# Predicted Binding of Minibinder Mutants to a GntR Family Transcriptional Regulator

The target is a GntR family transcriptional regulator from Actinomycetes.

Target sequence: MTAQLVNVSIDRTSPVPLYHQLSEQLCAAINDGRLQPGDPFENEVALAQRLSLSRPTVRRAIQEMVDKGLLVRRRGLGTTVANRKVHRRVALSSLFDDLQREGRVPRTILLEHETVTDQSAATALDLPADTPLLAIVRLRLAGDAPLAVMRNWLPPAYGDISRDELEATGLYAALRARGVHAVVAHQSIAARMPTPAERKHLRIRGASPVLTMTRMAFDGSGTAVEYGDHSYRAEDYTIDLMVDER

Starting binder sequence: MERPVTIEDILAFMAELAEMLREGREEEAEEFLEEIAELIEERNPGVVVTSAEVERDDDGNAPARLDMWERLPQ

Computed backbone of the complex, before any changes:
Amino acid sequence: MTAQLVNVSIDRTSPVPLYHQLSEQLCAAINDGRLQPGDPFENEVALAQRLSLSRPTVRRAIQEMVDKGLLVRRRGLGTTVANRKVHRRVALSSLFDDLQREGRVPRTILLEHETVTDQSAATALDLPADTPLLAIVRLRLAGDAPLAVMRNWLPPAYGDISRDELEATGLYAALRARGVHAVVAHQSIAARMPTPAERKHLRIRGASPVLTMTRMAFDGSGTAVEYGDHSYRAEDYTIDLMVDER
Amino acid sequence: MERPVTIEDILAFMAELAEMLREGREEEAEEFLEEIAELIEERNPGVVVTSAEVERDDDGNAPARLDMWERLPQ
Repeated sequence: MTAQLVNVSIDRTSPVPLYHQLSEQLCAAINDGRLQPGDPFENEVALAQRLSLSRPTVRRAIQEMVDKGLLVRRRGLGTTVANRKVHRRVALSSLFDDLQREGRVPRTILLEHETVTDQSAATALDLPADTPLLAIVRLRLAGDAPLAVMRNWLPPAYGDISRDELEATGLYAALRARGVHAVVAHQSIAARMPTPAERKHLRIRGASPVLTMTRMAFDGSGTAVEYGDHSYRAEDYTIDLMVDER
Repeated sequence: MERPVTIEDILAFMAELAEMLREGREEEAEEFLEEIAELIEERNPGVVVTSAEVERDDDGNAPARLDMWERLPQ
């Protein structure tokens, strides 16, 4: 015996075809490392006998895995686990679309609008540390449930953007009205523990992290026009994962 | 499959990565992060992912980080 044996549980009462049950569990063994690239794979006759499956059922499962690039058949040498990564396709959904299906339309509240000095923000904007910046803080909600806190700092040139204008048109529209055309942005997305202000605004309890996005937008001359630091409740985001064929 | 990856999609990806890392599934999370970076570039012409890393901290947490440049529409 030269191959690793994979435990497979066949449910003959399931409406799922037996070959699919087999191929799904064998794929999982490759994905989680129980079978390694280059490993010899149990031959079809032995596998069929061990699992009490027909040879056509096993052959179809193996062929499906070969078609996906997970196993390689070699004439006269048997089957081996391919030296290839398993590709995933992620089913994309929009949080906005999900909220609409639930009848919950996102809204935004302007929490802060003031001129401040902030050495960190000034440095990010490539401005002297004592430069007065317009700081805004916005809270995004679904119904009464907070989703995100968005903090932005703007250079003095745009310090005249009013609270009313932000509420009526939004930040980037207000910038465009002043002739500002951001052409490129840098974004850094990560997870960290929330600040006390974030805990308060996002109603975070315990050791739950936030997802952060910092964003720096630049105009065509390479001048920074806006610096953002946004935080999101990590526990509010989910995805559907699918294993895709290659 | 043909639509751009949105910021909300990326946030959901990062939340899943954070959960994988909390469960100690570091290798799986690194592979997923690499797949996410490839998907973002594939679906969003004008985006360049410059870093996609799992960074361990002193507390044994390994938060994930994704850095990118995005060309904005005019």

Both the structures and the binding outcomes below were computed from models of the target and binder together; none was measured.

## Helix 1, strand 2 and the C-terminal tail

The first mutant carried R3H/A15G. In the starting design, binder R3, in the loop before helix 1, made an H-bond to the backbone of the target's L92 and lay against that residue. Binder A15, on helix 1, touched the target's A234 and Y237. The mutant ranked lower than the starting design, which remained the running best. H3 had no lasting contact with the target, and G15 kept only a light touch on L211, A234 and Y237. A likely reason is lost contact area, since both replacements are smaller, but the pair cannot be separated.

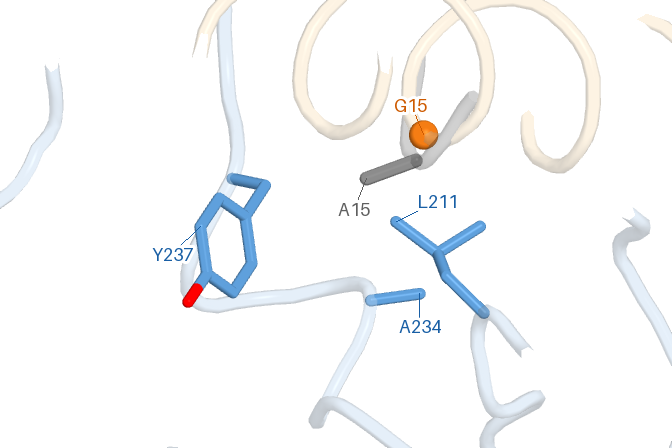
Close-up of A15G with target residues L211, A234 and Y237; the old side chain is gray, the new one orange and the target's residues blue. Each close-up shows one of several predicted models, with close polar atoms joined by dashes; some don't hold up in repeat predictions, and the text doesn't count them.

The next mutant, P73W, changed a loop residue near the binder's C-terminus. P73 had no lasting contact with the target. Predicted binding was greatly reduced, and the starting design was kept. The model no longer settled on a dependable arrangement of the two proteins. Because P73 touched nothing, the contacts do not explain why a large aromatic residue here was so costly.

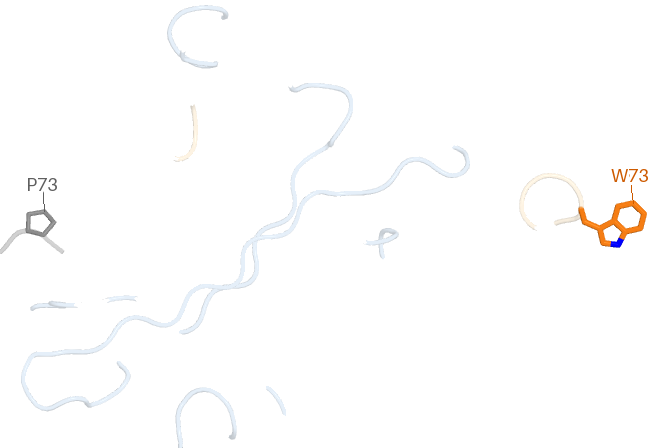
Close-up of P73W, laid onto the earlier design's pose, with no target residue close enough to be drawn.

L11N/R65Y paired an edit on helix 1 with one on strand 2. L11 sat against the target's L211, Y232 and Y237, while R65 made an H-bond to S188 and touched A190. This mutant scored far below the starting design, which again stayed in place. Neither new residue could be placed reliably. Polar N11 probably suited the largely nonpolar and aromatic surroundings of L11 poorly, though the loss of R65 may have contributed as much.

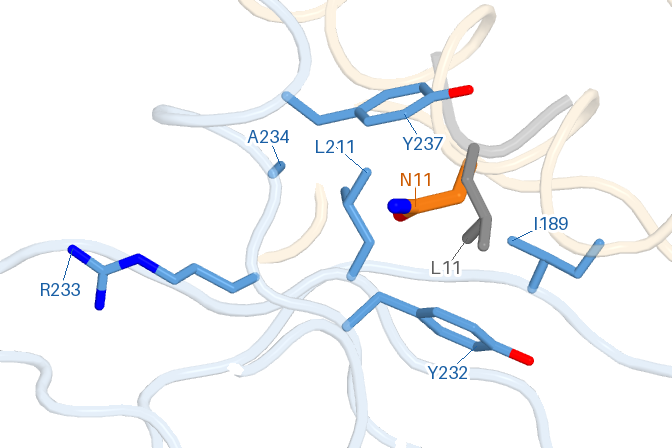
Close-up of L11N with target residues I189, L211, Y232, R233, A234 and Y237.

## Strand 2 alongside Q187 and S188

D9Q/M68Y again joined the two elements. D9, on helix 1, touched the target's L92. M68, on strand 2, met the target's Q187 through a backbone-to-backbone H-bond. The mutant was predicted to improve binding and became the running best. The binder shifted: Q9 now touched S93, and R3 gave up its contacts with L92. Y68 kept the backbone H-bond and also lay against Q187. The larger tyrosine side chain may have supplied that extra contact, but the two edits were not tested apart.

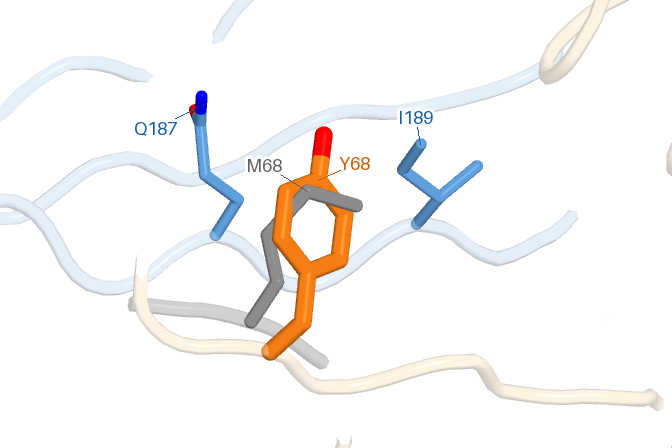
Close-up of M68Y with target residues Q187 and I189.

R65Q/Y68M was built on that design. R65 still made its H-bond to the target's S188, and Y68 had both its backbone H-bond and its side-chain contact with Q187. The edit at 68 restored the starting residue. Predicted binding was much reduced, so the D9Q/M68Y design was carried forward. No reliable pose emerged. M68 had been tolerated in the starting design alongside R65, so losing the positive charge at 65 is a plausible contributor, not a proven one.

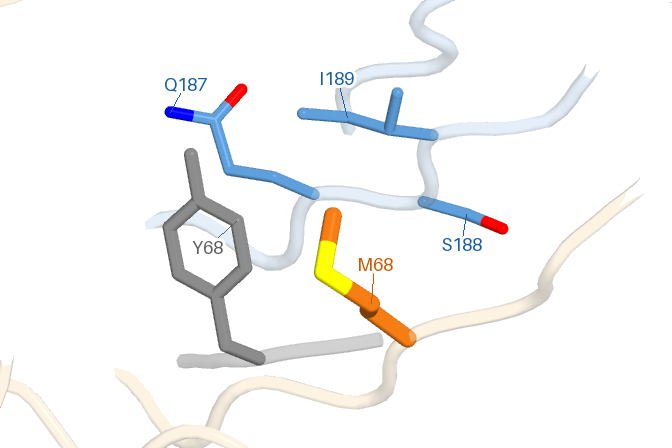
Close-up of Y68M, laid onto the earlier design's pose, with target residues Q187, S188 and I189.

D67S was a single edit between those two positions. D67 touched the target's H186 and S188 and made an H-bond to S188. The mutant ranked higher and became the running best. S67 kept the H-bond and the contact with S188, while binder T50, on strand 1, gained an H-bond to H186. The likely lesson is that a small, neutral polar side chain was enough at 67, and that the acid's charge was not needed.

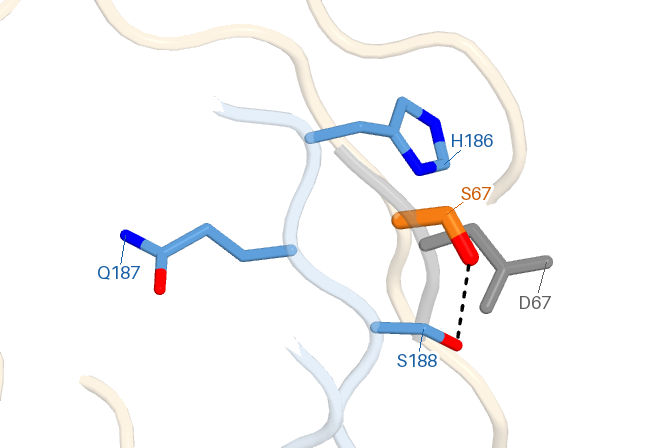
Close-up of D67S with target residues H186, Q187 and S188.

## The start of helix 1 and the length of strand 2

E8L/A64V placed larger nonpolar side chains at two sites. E8, near the start of helix 1, touched the target's Y237; A64, on strand 2, lightly met I189, A190 and A191. The mutant scored below the running best, which was unchanged. The binder shifted, and L8 had no lasting contact. V64 gained a backbone-to-backbone H-bond with A191, so that gain did not offset whatever was lost. Swapping a charged residue for a greasy one at 8 may have been unfavorable, but the pair leaves this open.

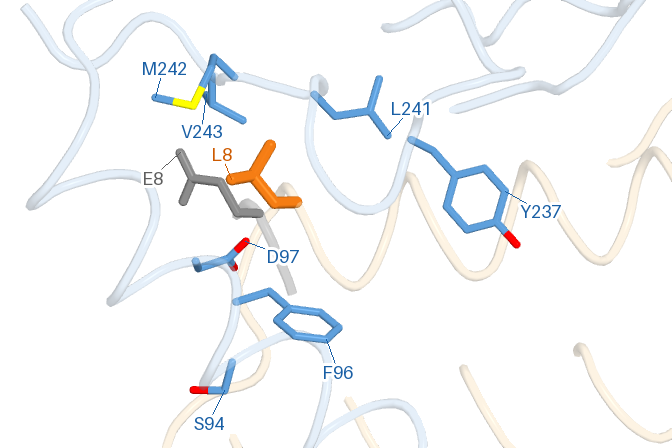
Close-up of E8L with target residues S94, F96, D97, Y237, L241, M242 and V243.

W69N tested strand 2 alone. W69 lay across the target's V184, A185, H186 and F218. The edit was predicted to impair binding, and the D67S design remained the running best. N69 made an H-bond to H186 but lost the broader contact, and T50 lost its own H-bond to H186. A small polar side chain probably could not replace the wide aromatic surface of tryptophan.

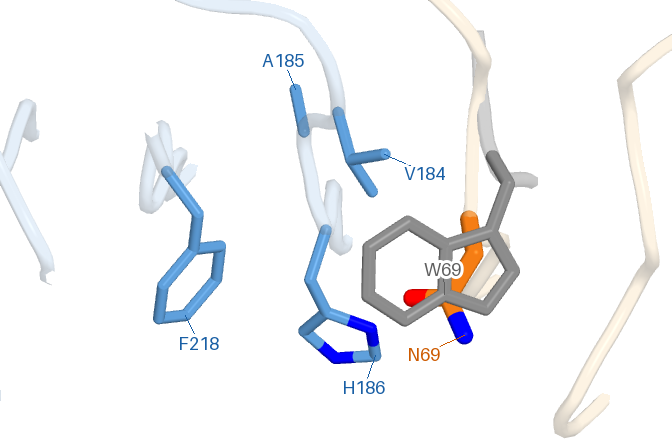
Close-up of W69N with target residues V184, A185, H186 and F218.

M1H/P63T changed the binder's first residue and the beginning of strand 2. M1 had no lasting contact, and P63 only grazed the target's A191. The mutant scored above the running best and replaced it. H1 still touched nothing steadily, whereas T63 made an H-bond to the backbone of A191. That new polar contact is a reasonable explanation for the gain, although H1 was never tested separately.

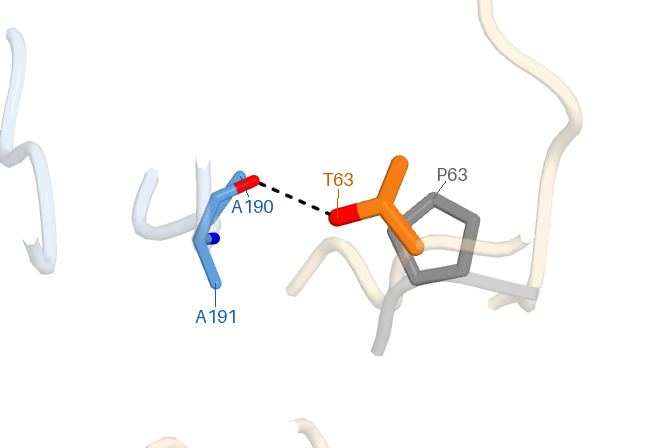
Close-up of P63T with target residues A190 and A191.

E8V returned to helix 1 as a single edit. E8 now made only slight contact with the target's Y237. Predicted binding was reduced, and the M1H/P63T design stayed in front. V8 touched L241, and binder L11 gained contacts with I189 and L241 while losing Y232. These added nonpolar contacts do not explain the drop, but the result shows that valine alone was unfavorable at this position.

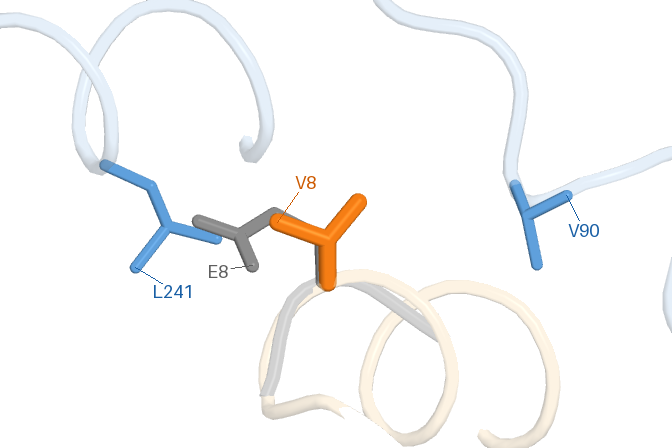
Close-up of E8V, with the old binder laid onto the new pose, and target residues V90 and L241.

## The end of strand 2 and helix 2

Y68K/L72Q altered strand 2 and the loop after it. Y68 held Q187 by its backbone and side chain. L72 lay against the target's A182, V183, V184, A185 and R215, with a backbone-to-backbone H-bond to V183. The mutant ranked far lower, and the running best was retained. K68 added an H-bond to Q187, and Q72 added one to R215 while keeping most of its other contacts. The H-bonds from T50 to H186 and from E70 to Q187 disappeared. Those losses may matter, but they do not clearly account for so large a fall.

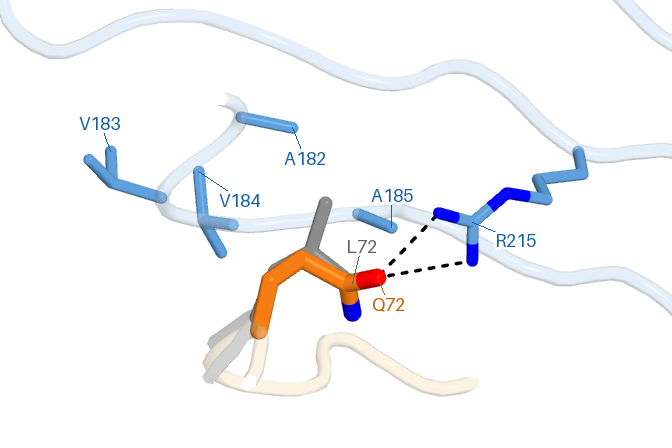
Close-up of L72Q with target residues A182, V183, V184, A185 and R215.

L39F/E70V combined helix 2 with strand 2. L39 touched the target's V86 and V90. E70 had a backbone-to-backbone H-bond with A185 and an H-bond to Q187. This mutant was expected to hurt binding, so the running best did not change. The binder shifted, and F39 moved to R89, L92, S93 and F96. V70 kept the backbone H-bond and touched A185 and Q187, but its nonpolar side chain could not maintain the H-bond to Q187. That is one likely cost; the effect of F39 remains unresolved.

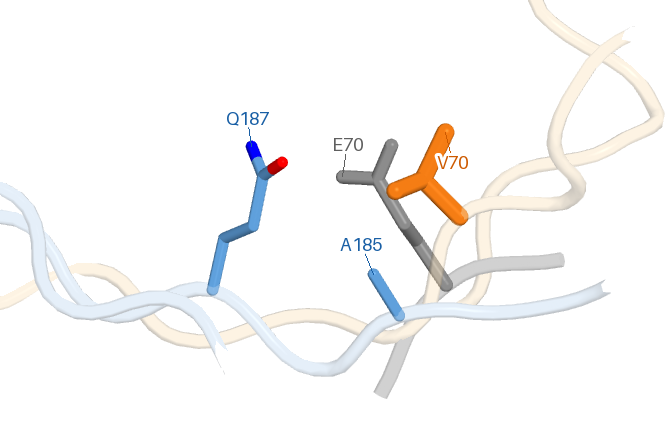
Close-up of E70V with target residues A185 and Q187.

W69F exchanged one aromatic residue for another. W69 still covered the target's V184, A185, H186 and F218. Predicted binding was essentially unchanged, and the running best was kept. F69 retained V184 and H186, while binder F13 and F32 lost contact with R89. The smaller ring apparently preserved enough of the aromatic surface.

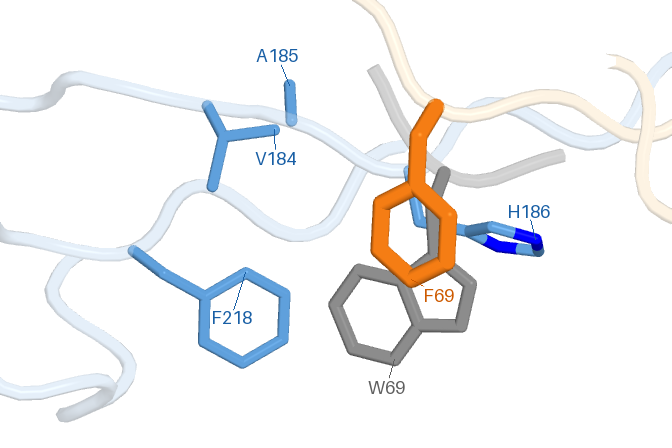
Close-up of W69F with target residues V184, A185, H186 and F218.

A15E/E28N changed both helices. A15 touched the target's A234 and Y237, and E28, on helix 2, formed a salt bridge with K85. The mutant scored far below the running best, which was retained. The binder shifted. E15 touched A234 and E235 and made H-bonds to the backbone of E235 and D236, but L11 lost Y237 and N28 had no lasting contact. Unfavorable charge is a likely factor: E15 sat near target acids, and the E28 salt bridge was gone.

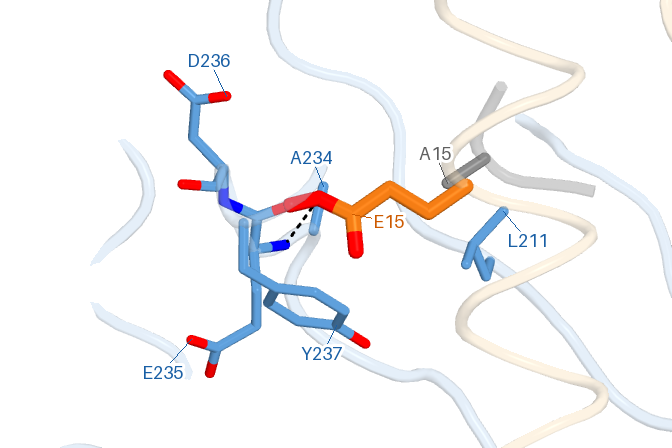
Close-up of A15E with target residues L211, A234, E235, D236 and Y237.

E28D examined helix 2 alone. E28 was again paired with the target's K85. The mutant ranked lower, leaving the running best as it was. D28 had no lasting contact, even though Q9, F32 and Y68 each gained one elsewhere. Aspartate carries the same charge on a shorter side chain, so reach probably matters here as well as charge.

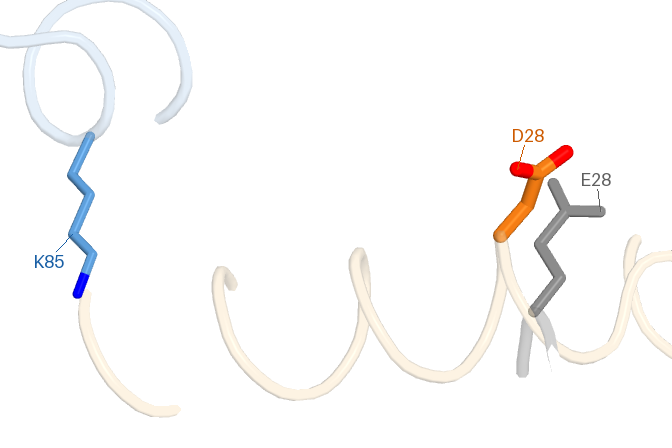
Close-up of E28D with target residue K85.

## The middle of strand 2 and the face of helix 1

R65K/Y68F made two conservative edits on strand 2. R65 had its H-bond to the target's S188 and touched A190; Y68 held Q187 as before. Predicted binding was about the same, and the running best was not replaced. K65 made only light contact with S188, I189 and A190, while F68 kept the backbone H-bond and touched Q187 and I189. Retaining a positive charge at 65 and an aromatic ring at 68 may explain the tolerance.

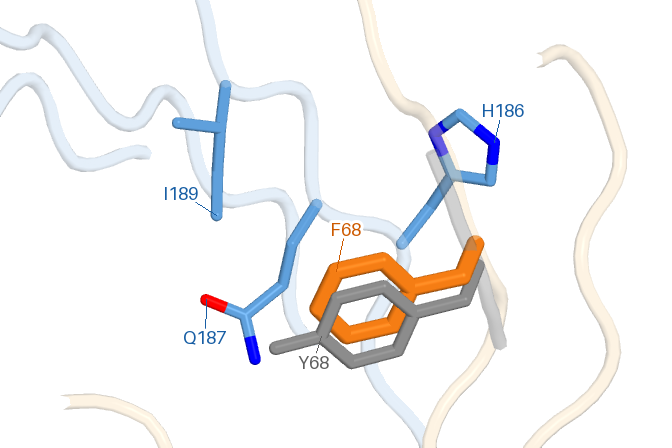
Close-up of Y68F with target residues H186, Q187 and I189.

L11E/M14S changed two contact residues on helix 1. L11 lay against the target's L211, Y232 and Y237, and M14 against I189. The mutant was predicted to impair binding severely, and the running best stood. Neither residue could be placed dependably. Putting a charge and a small polar group where nonpolar side chains had been is the likely problem, with the two contributions unseparated.

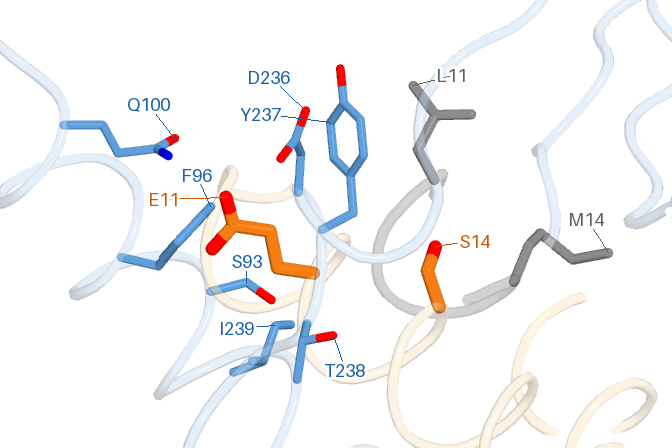
Close-up of L11E and M14S, laid onto the earlier design's pose, with target residues S93, F96, Q100, D236, Y237, T238 and I239.

## The best design

The M1H/P63T mutant finished as the overall best. It also carried D9Q, M68Y and D67S, and it ranked far above the starting design.

Final binder sequence: HERPVTIEQILAFMAELAEMLREGREEEAEEFLEEIAELIEERNPGVVVTSAEVERDDDGNATARLSYWERLPQ

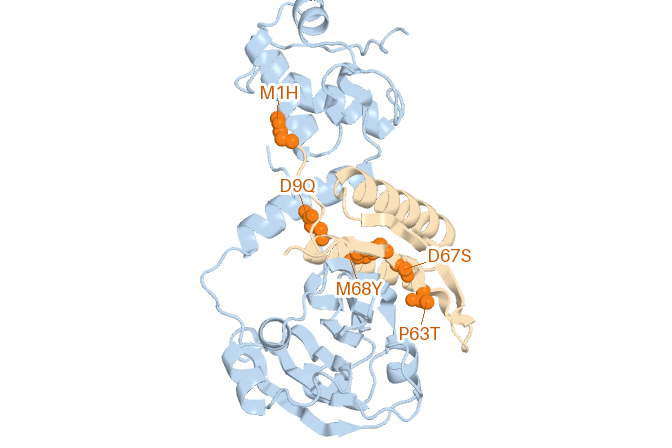
The whole final complex, with the target pale blue, the binder pale orange and the side chains that differ from the start shown as orange spheres.

## What this target wants from a binder

The predictions favor a strand that runs along the target's V183–A191 segment, with a helical face covering L211, Y232, A234 and Y237. On that face, L11 should stay nonpolar: asparagine and glutamate both accompanied collapses, although each came with another edit. A15 seems to call for a small side chain, since glycine and glutamate both appeared in weaker pairs. At position 8, glutamate is preferred to valine, and leucine also appeared in a weaker pair, for reasons the contacts do not reveal.

On strand 2, position 69 needs an aromatic side chain: phenylalanine matched tryptophan, while asparagine did not. Position 67 favors small, neutral serine over aspartate. Tyrosine suits position 68 and phenylalanine appears tolerated, while a positive charge looks useful at 65; those conclusions rest on paired edits. Threonine at 63 is promising for the same limited reason. Keeping E70 and L72 is the cautious choice, because their replacements were tested only in weaker pairs.

On helix 2, E28 is favored for its salt bridge with the target's K85, and even aspartate was a poor substitute. Tryptophan at 73 is best avoided despite the lack of contacts there. More broadly, a new H-bond did not guarantee a better prediction: N69 and E15 both gained one in mutants that ranked lower.